# Tuning a minibinder against a DNA repair methyltransferase

The target is methylated-DNA--[protein]-cysteine S-methyltransferase, or a domain of it, a protein that repairs DNA by moving an alkyl group onto its own cysteine. The site spans helices and loops, mixing hydrophobic side chains with many acidic ones.

Target sequence: MPPEEEEGLLRCWIEGEEVPWEILDLSSLTEFQKEVLKSVASIPPGETLTYGQVAERIGKPKAARAVGQAVGKNPFPLIIPCHRVVGSKDLGGYSSGLDLKRRLLDIERDICPK

Starting binder, 75 residues: QEEKESKEEAIKNYKEFGEKFVEELAEKYGLDKEIAEELLDEFVSSLKHFKGVKYFYKVFKVFERYLMLLVLHSR

Backbone model:
């Protein structure tokens, strides 16, 4: 299949992927860290939330730094889309580097409807 | 013990499949290998945290899809 035709088939698939929570080993994570990751899993492709916004969503609005730490301990990048959590003034951090984070965000913004 | 050894072997096999796919895309379409290898490392690292091998194929398909998107986006 030509890459252009694959692009059409791939563009919307990212939106339909469900996280298989039952088969993930989250035993090394606290309940707070799991709450953070579940909130992150709900961020659609093409969108971002700040660390503070994630903190607000889980009912702990003063915990943005702790959210950042929990996001950094995400054992399932791409499946749980921690690249979609950013700082209020910058991209924040990413364990595999900011170049990859920027590319993932740019791709998702370009291929998914807003 | 045998399941653990089978899981480690499956991880090795998927890592090799991913490496071959990255090389193919770099040769055919000019994919940036540095970025692709970072994505491969994320994929492989995540496999260790699954309870078994049942979903490895699905996770590999997610990795493949992001690699293809990187190719198409760079063209």
């Amino acid at each position: 299949m030509p890459p252009e035709e694959e692009e059409g088939l791939l563009r919307c698939w990212i939106e339909g992927e469900e996280v298989p929570w039952e088969i993930l080993d989250l035993s090394s994570l606290t309940e707070f860290q799991k709450e953070v990751l579940k909130s992150v899993a709900s961020i659609p492709p093409g969108e971002t939330l700040t660390y503070g916004q994630v903190a607000e969503r889980i009912g702990k609005p003063k915990a943005a730094r702790a959210v950042g730490q929990a996001v950094g301990k995400n054992p399932f990048p791409l499946i749980i889309p921690c690249h979609r959590v950013v700082g209020s003034k910058d991209l924040g951090g990413y364990s595999s580097g900011l170049d990859l984070k920027r590319r993932l965000l740019d791709i998702e913004r370009d291929i998914c409807p807003k | 013990q045998e399941e653990k050894e089978s899981k480690e072997e499956a991880i090795k096999n998927y890592k090799e499949f991913g490496e071959k796919f990255v090389e193919e895309l770099a040769e055919k379409y000019g994919l940036d290998k540095e970025i692709a290898e970072e994505l491969l490392d994320e994929f492989v690292s995540s496999l260790k945290h699954f309870k078994g091998v049942k979903y490895f194929y699905k996770v590999f398909k997610v990795f493949e899809r992001y690699l293809m998107l990187l190719v198409l986006h760079s063209r």

The binder meets the site with its second and third helices and the loop between them. All structures and binding verdicts here are computed predictions, untested by experiment. Each mutant is made from the best binder so far, the incumbent, and compared with it.

Mutant 1. E38H, S46L and Y66Q change a peripheral glutamate, a serine against target Phe76, and a tyrosine that lies among hydrophobic residues and hydrogen-bonds to target Glu108. From what the model says, the trio likely diminishes binding. No reliable pose emerges, but losing the tyrosine's ring and hydroxyl is a plausible cost.

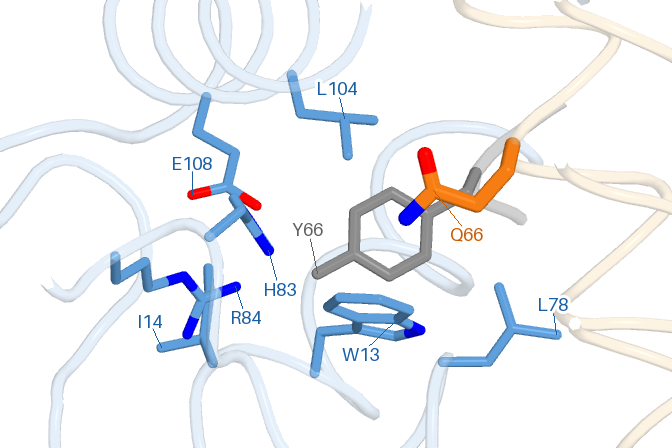
Y66Q near target Ile14, Leu78, Leu104 and Glu108, with the old side chain gray, the new one orange and target residues blue. Throughout, dashed lines are the polar contacts of just the one model drawn; the text counts only contacts that most of the models share.

Mutant 2. V62H, Y66L and H73L replace the valine on target Ile79 and the hydrogen-bond partners of target Glu108 and Asp110. Here's what they do to this binder: they lower predicted affinity. The pose is uncertain, though leucine side chains cannot supply either hydrogen bond, which may explain the drop.

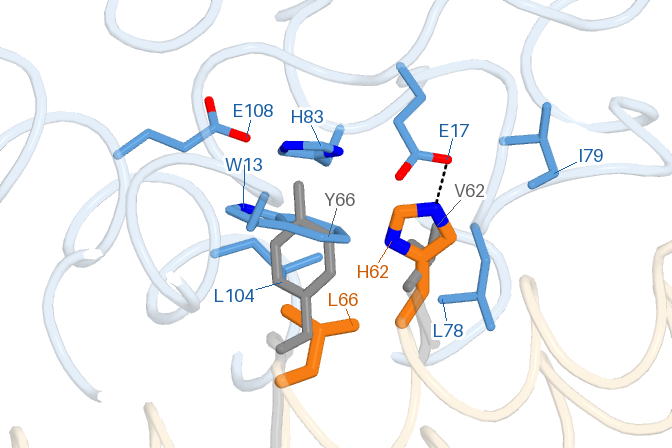
Y66L and V62H with target Leu78, Ile79 and Glu108.

Mutant 3. E42N, H49A and K51F alter a glutamate hydrogen-bonded to target Tyr94 and Ser96, and two residues that pair backbones with target Asp25 and Ile23. Once they are made, the binder is expected to grip far more loosely than the incumbent. It has no dependable placement; perhaps the new side chains support that backbone pairing poorly.

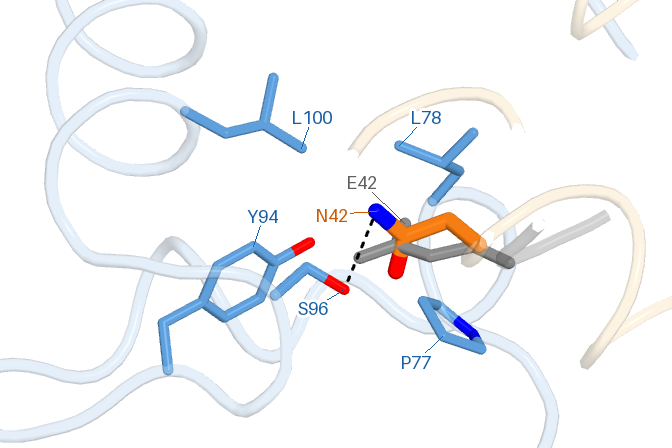
E42N with target Pro77, Tyr94 and Ser96.

Mutant 4. R65Q, Y66H and L70P change third-helix residues touching target Trp13, Glu108 and Ile107, respectively. As far as predicted binding goes, the set is highly detrimental. The new contacts are unresolved, but proline is a suspect, since it lacks the backbone hydrogen a helix relies on.

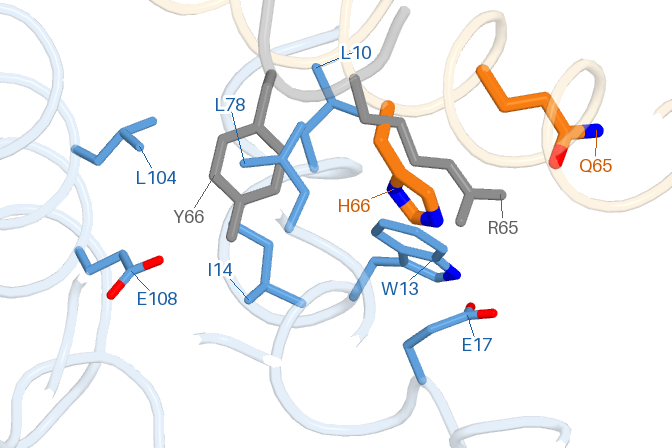
Y66H and R65Q laid onto the incumbent's pose, near target Trp13, Leu104 and Glu108.

Mutant 5. I35R, E38G and L70V replace an isoleucine on target Asp99 and Leu100, the peripheral glutamate, and a leucine on target Arg103 and Ile107. Per the model, binding moves downward. With no trustworthy pose, reduced hydrophobic packing and a helix loosened by glycine remain guesses.

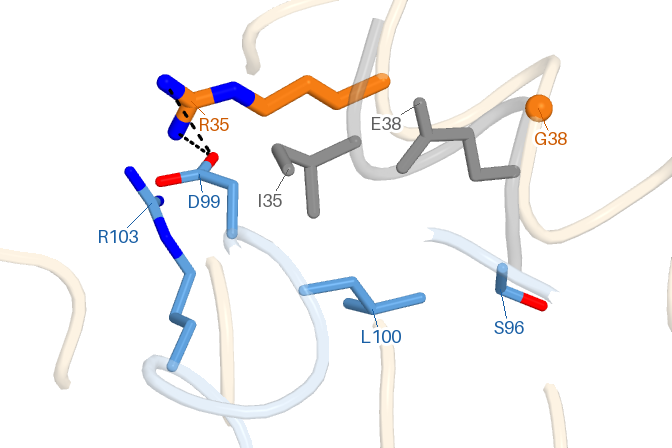
I35R and E38G with target Asp99, Leu100 and Arg103.

Mutant 6. L39Q, E42D and V62H change the residues covering target Leu78, Pro77 and Ile79, respectively. The model says this likely diminishes binding sharply. It settles on no clear arrangement, but polar replacements for leucine and valine probably suit this greasy loop badly.

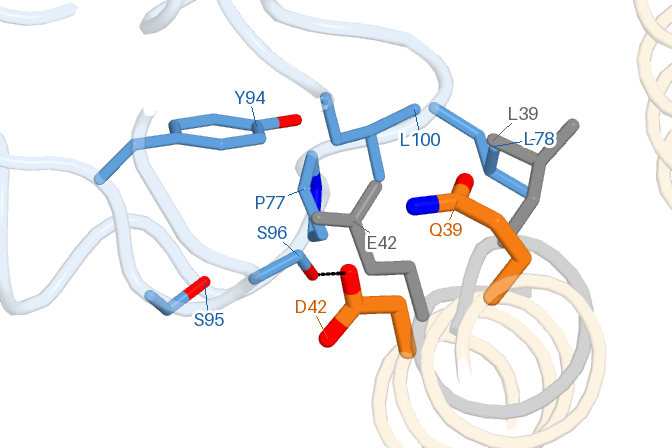
E42D and L39Q with target Pro77, Leu78 and Ser96.

Mutant 7. F50I, V62Y and L70M replace a phenylalanine on target Ile23, Leu24 and Phe76, the valine on target Ile79, and the leucine on target Arg103 and Ile107. Here's what they do: they raise predicted affinity greatly, and all three enter the new incumbent. Binder Tyr62 retains target Ile79, adds Leu78, and hydrogen-bonds to Glu17 and the Glu18 backbone. Binder Met70 rests on target Ile107, with a backbone hydrogen bond to Arg103. Meanwhile, binder Ile50 keeps only target Phe76, and binder Lys58 trades its salt bridge with target Glu17 for contact with Ile23. Tyrosine plausibly helps by spanning a hydrophobic patch and its polar rim, though no mutant isolates it.

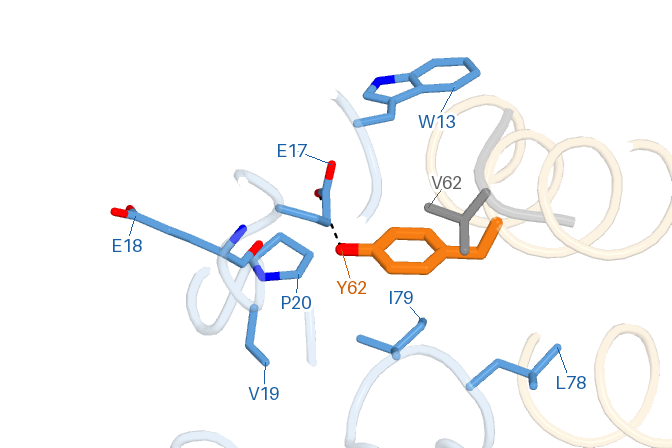
V62Y with target Glu17, Glu18, Leu78 and Ile79.

Mutant 8. E38Q, E42R and K51E neutralize the peripheral glutamate and reverse the charges facing target Ser96 and Asp25. With these made, the binder is predicted to hold more loosely than the incumbent. Binder Arg42 loses the hydrogen bonds to target Tyr94 and Ser96. Binder Glu51 keeps its backbone pairing but sits close to target Asp25, suggesting charge repulsion.

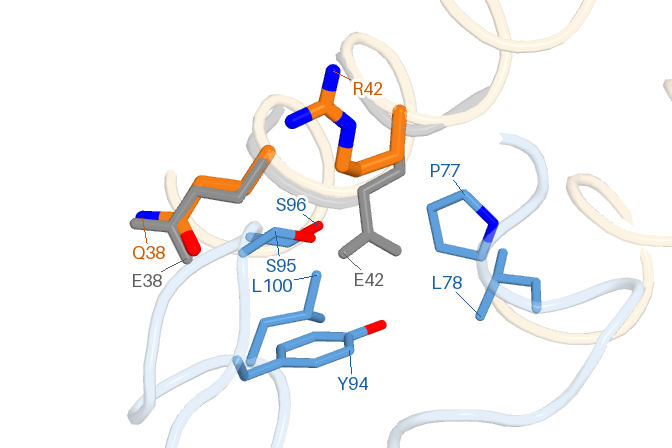
E42R and E38Q with target Pro77, Ser96 and Leu100.

Mutant 9. I35L, H49F and R75K change the isoleucine on target Leu100 and Arg103, the histidine on target Pro75 and Phe76, and the free terminal residue. For predicted binding, the set is about neutral, and the incumbent stays. Binder Leu35 adds target Asp99, while binder Phe49 preserves both the packing and the backbone bond to target Asp25. Similar shapes seem to do similar jobs.

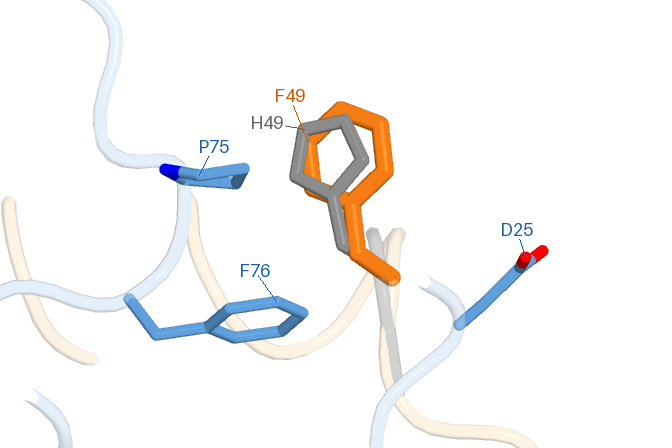
H49F with target Asp25, Pro75 and Phe76.

Mutant 10. E42L, V59F and Y62R replace the glutamate bonded to target Tyr94 and Ser96, a valine on target Ile79, and the recently added tyrosine. Per the model, binding falls. Binder Leu42 and Phe59 both widen their packing, although the glutamate's bonds vanish. Binder Arg62 forms a salt bridge with target Glu17 but leaves Leu78 and Ile79, so a charge pair may be a poor substitute for the ring.

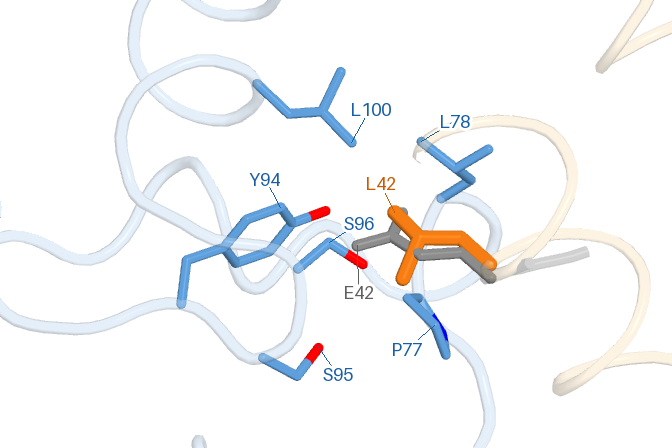
E42L with target Pro77, Leu78 and Tyr94.

Mutant 11. L39H, K58A and M70K alter residues lying on target Leu78, Ile23 and Ile107, respectively. From what the model says, binding likely weakens a great deal. No pose is reliable, but the new lysine would bring positive charge near target Arg103, and histidine may cover Leu78 poorly.

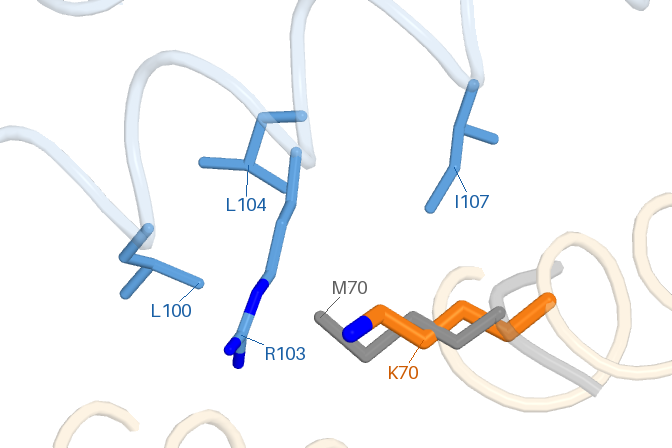
M70K with target Arg103, Leu104 and Ile107.

Mutant 12. K51P, R65I and M70K replace the lysine backbone-paired with target Ile23, an arginine now salt-bridged to target Glu17, and the methionine on target Ile107. Here's the predicted effect: affinity drops steeply. The geometry is uncertain and all three are suspects, since proline cannot donate a backbone hydrogen bond, isoleucine cannot form a salt bridge, and lysine again displaces a hydrophobic residue.

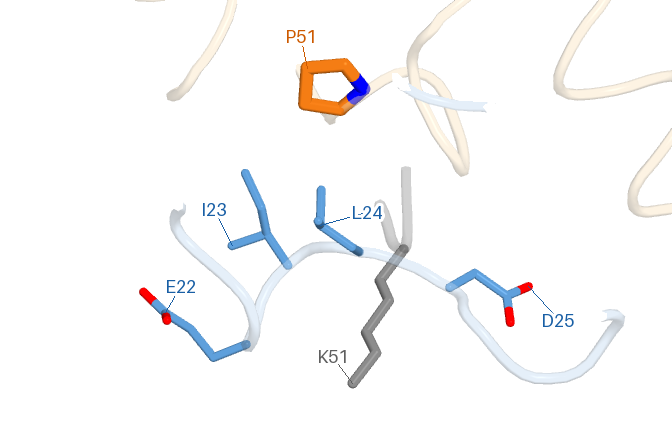
K51P laid onto the incumbent's pose, beside target Glu22 through Asp25.

Mutant 13. K58G, L69I and M70G change the lysine on target Ile23, a leucine on target Leu10, Ile107 and Ile111, and the neighboring methionine. Once they are made, the modelled grip is far looser. Binder Ile69 loses target Ile107, the glycines touch almost nothing, and binder Val59 leaves target Ile79. Two glycines probably destabilize the helix as well as removing packing.

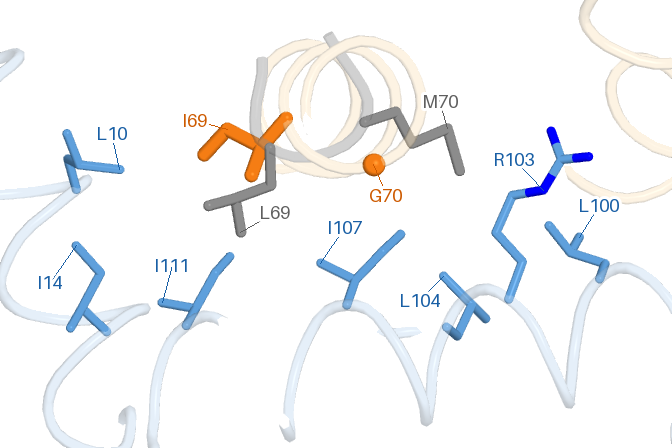
L69I and M70G with target Leu10, Ile107 and Ile111.

Mutant 14. I35L, E42P and L69Y alter residues touching target Leu100, Tyr94 and Ile111, respectively. As far as computed binding goes, they are detrimental. Binder Leu35 and Tyr69 add target Asp99 and Ile14, but binder Pro42 lacks the glutamate's hydrogen bonds, and binder Met70 loses its bond to target Arg103. Helix strain from proline or crowding by tyrosine could outweigh the extra packing.

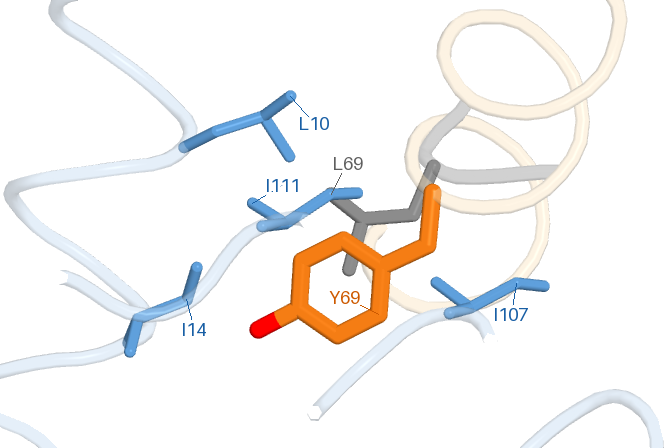
L69Y with target Leu10, Ile14, Ile107 and Ile111.

Mutant 15. L39F, K51Q and K61Y replace the leucine on target Leu78 and Leu100, the lysine along target Glu22 to Asp25, and a lysine with no steady partner. Per the model, binding moves down. Binder Phe39 adds target Leu104, and binder Tyr61 reaches target Trp13. However, binder Gln51 leaves target Glu22, and binder Tyr66 loses a hydrogen bond to target Arg84. Removing positive charge near an acidic surface may contribute.

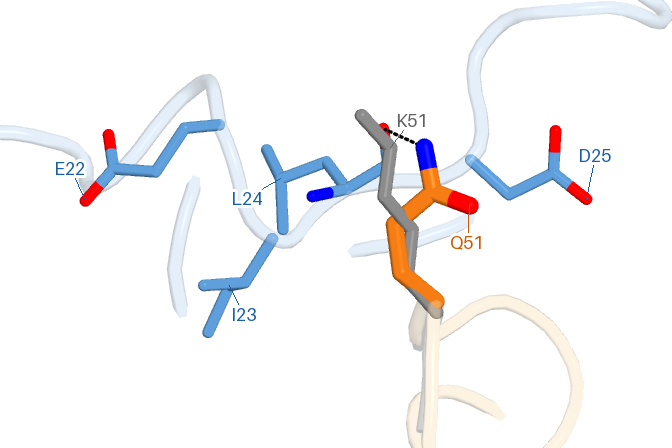
K51Q with target Glu22, Ile23, Leu24 and Asp25.

Mutant 16. M68E, M70Q and H73V change the methionines on target Leu10 and Ile107, and a histidine hydrogen-bonded to target Arg103 and Asp110. The model suggests these likely diminish binding. Binder Glu68 shifts to target Leu9, while binder Gln70 and Val73 keep some packing but none of their predecessors' hydrogen bonds, a plausible source of the loss.

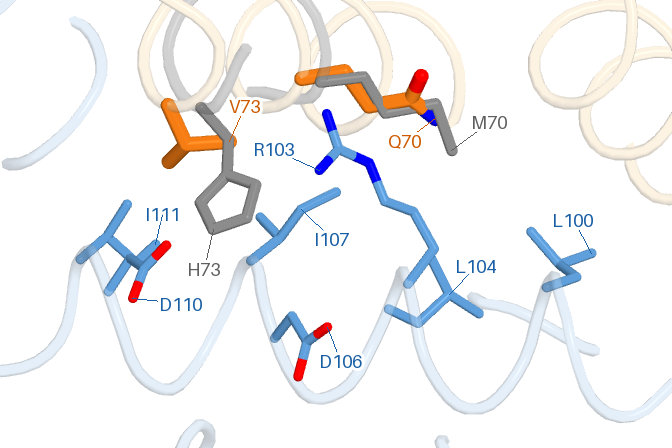
H73V and M70Q with target Arg103, Ile107 and Asp110.

Mutant 17. R65K, M68K and R75Q replace the arginine paired with target Glu17, the methionine on target Leu10, and the free terminal residue. Here's what they do: they leave predicted affinity about unchanged, so the incumbent remains. Binder Lys65 preserves the salt bridge, and binder Lys68 adds one with target Glu5. Both leave target Leu10, perhaps cancelling any gain.

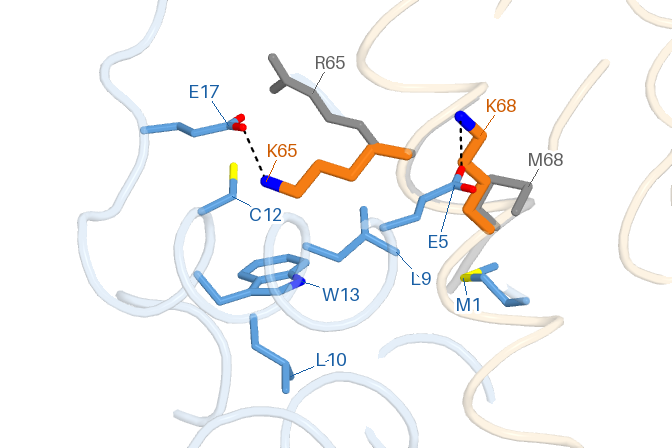
R65K and M68K with target Glu5, Leu10, Trp13 and Glu17.

Mutant 18. E38Q, E42A and M68R change the glutamate grazing target Leu100, the glutamate bonded to target Tyr94 and Ser96, and the methionine on target Leu10. Once they are made, the binder is predicted to grip more tightly, and all three are kept. Binder Gln38 settles against target Leu100, binder Ala42 sits on target Pro77 and Leu78, and binder Arg68 forms a salt bridge with target Glu6. The old glutamate's hydrogen bonds disappear, as does binder Tyr62's bond to target Glu18. A more positive charge and a compact, helix-friendly alanine may together repay those losses.

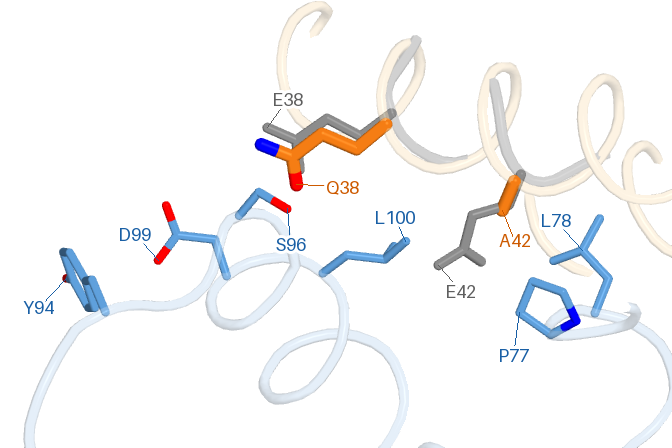
E42A and E38Q with target Pro77, Leu78 and Leu100.

Mutant 18 is the best design overall, with far better predicted binding than the start. It carries E38Q, E42A, F50I, V62Y, M68R and L70M.

Final sequence: QEEKESKEEAIKNYKEFGEKFVEELAEKYGLDKEIAEQLLDAFVSSLKHIKGVKYFYKVFKYFERYLRLMVLHSR

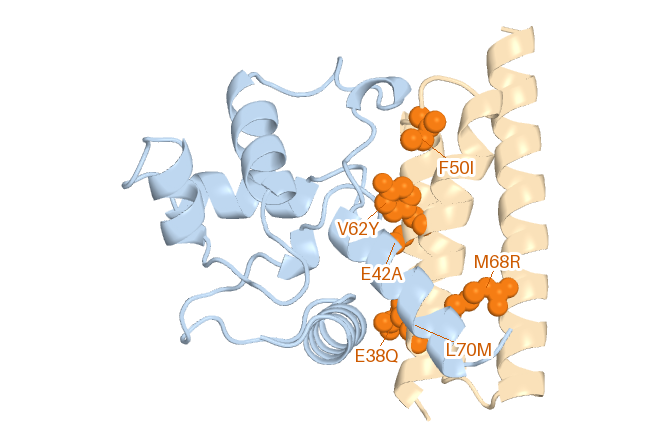
The final complex, with the target pale blue, the binder pale orange and side chains that differ from the start as orange spheres.

What does this target want? The predictions favor hydrophobic coverage: binder Ile35 and Leu39 on target Leu100, binder Ile50 on target Phe76, binder Val59 on target Ile79, and binder Leu69 and Met70 on target Ile107. They favor tyrosines at binder positions 62 and 66, which combine packing with hydrogen bonds to target Glu17 and Glu108. At binder position 42, a small alanine appears sufficient.

Around that center, they favor backbone pairing at binder positions 49 and 51, a hydrogen-bonding histidine at 73, and positive side chains at 51, 65 and 68 facing the target's acidic residues. They disfavor proline or glycine in the contact helices, polar replacements at binder positions 39 and 70, and negative charge beside target Asp25. Because the mutations come in groups, each single-position preference remains an inference.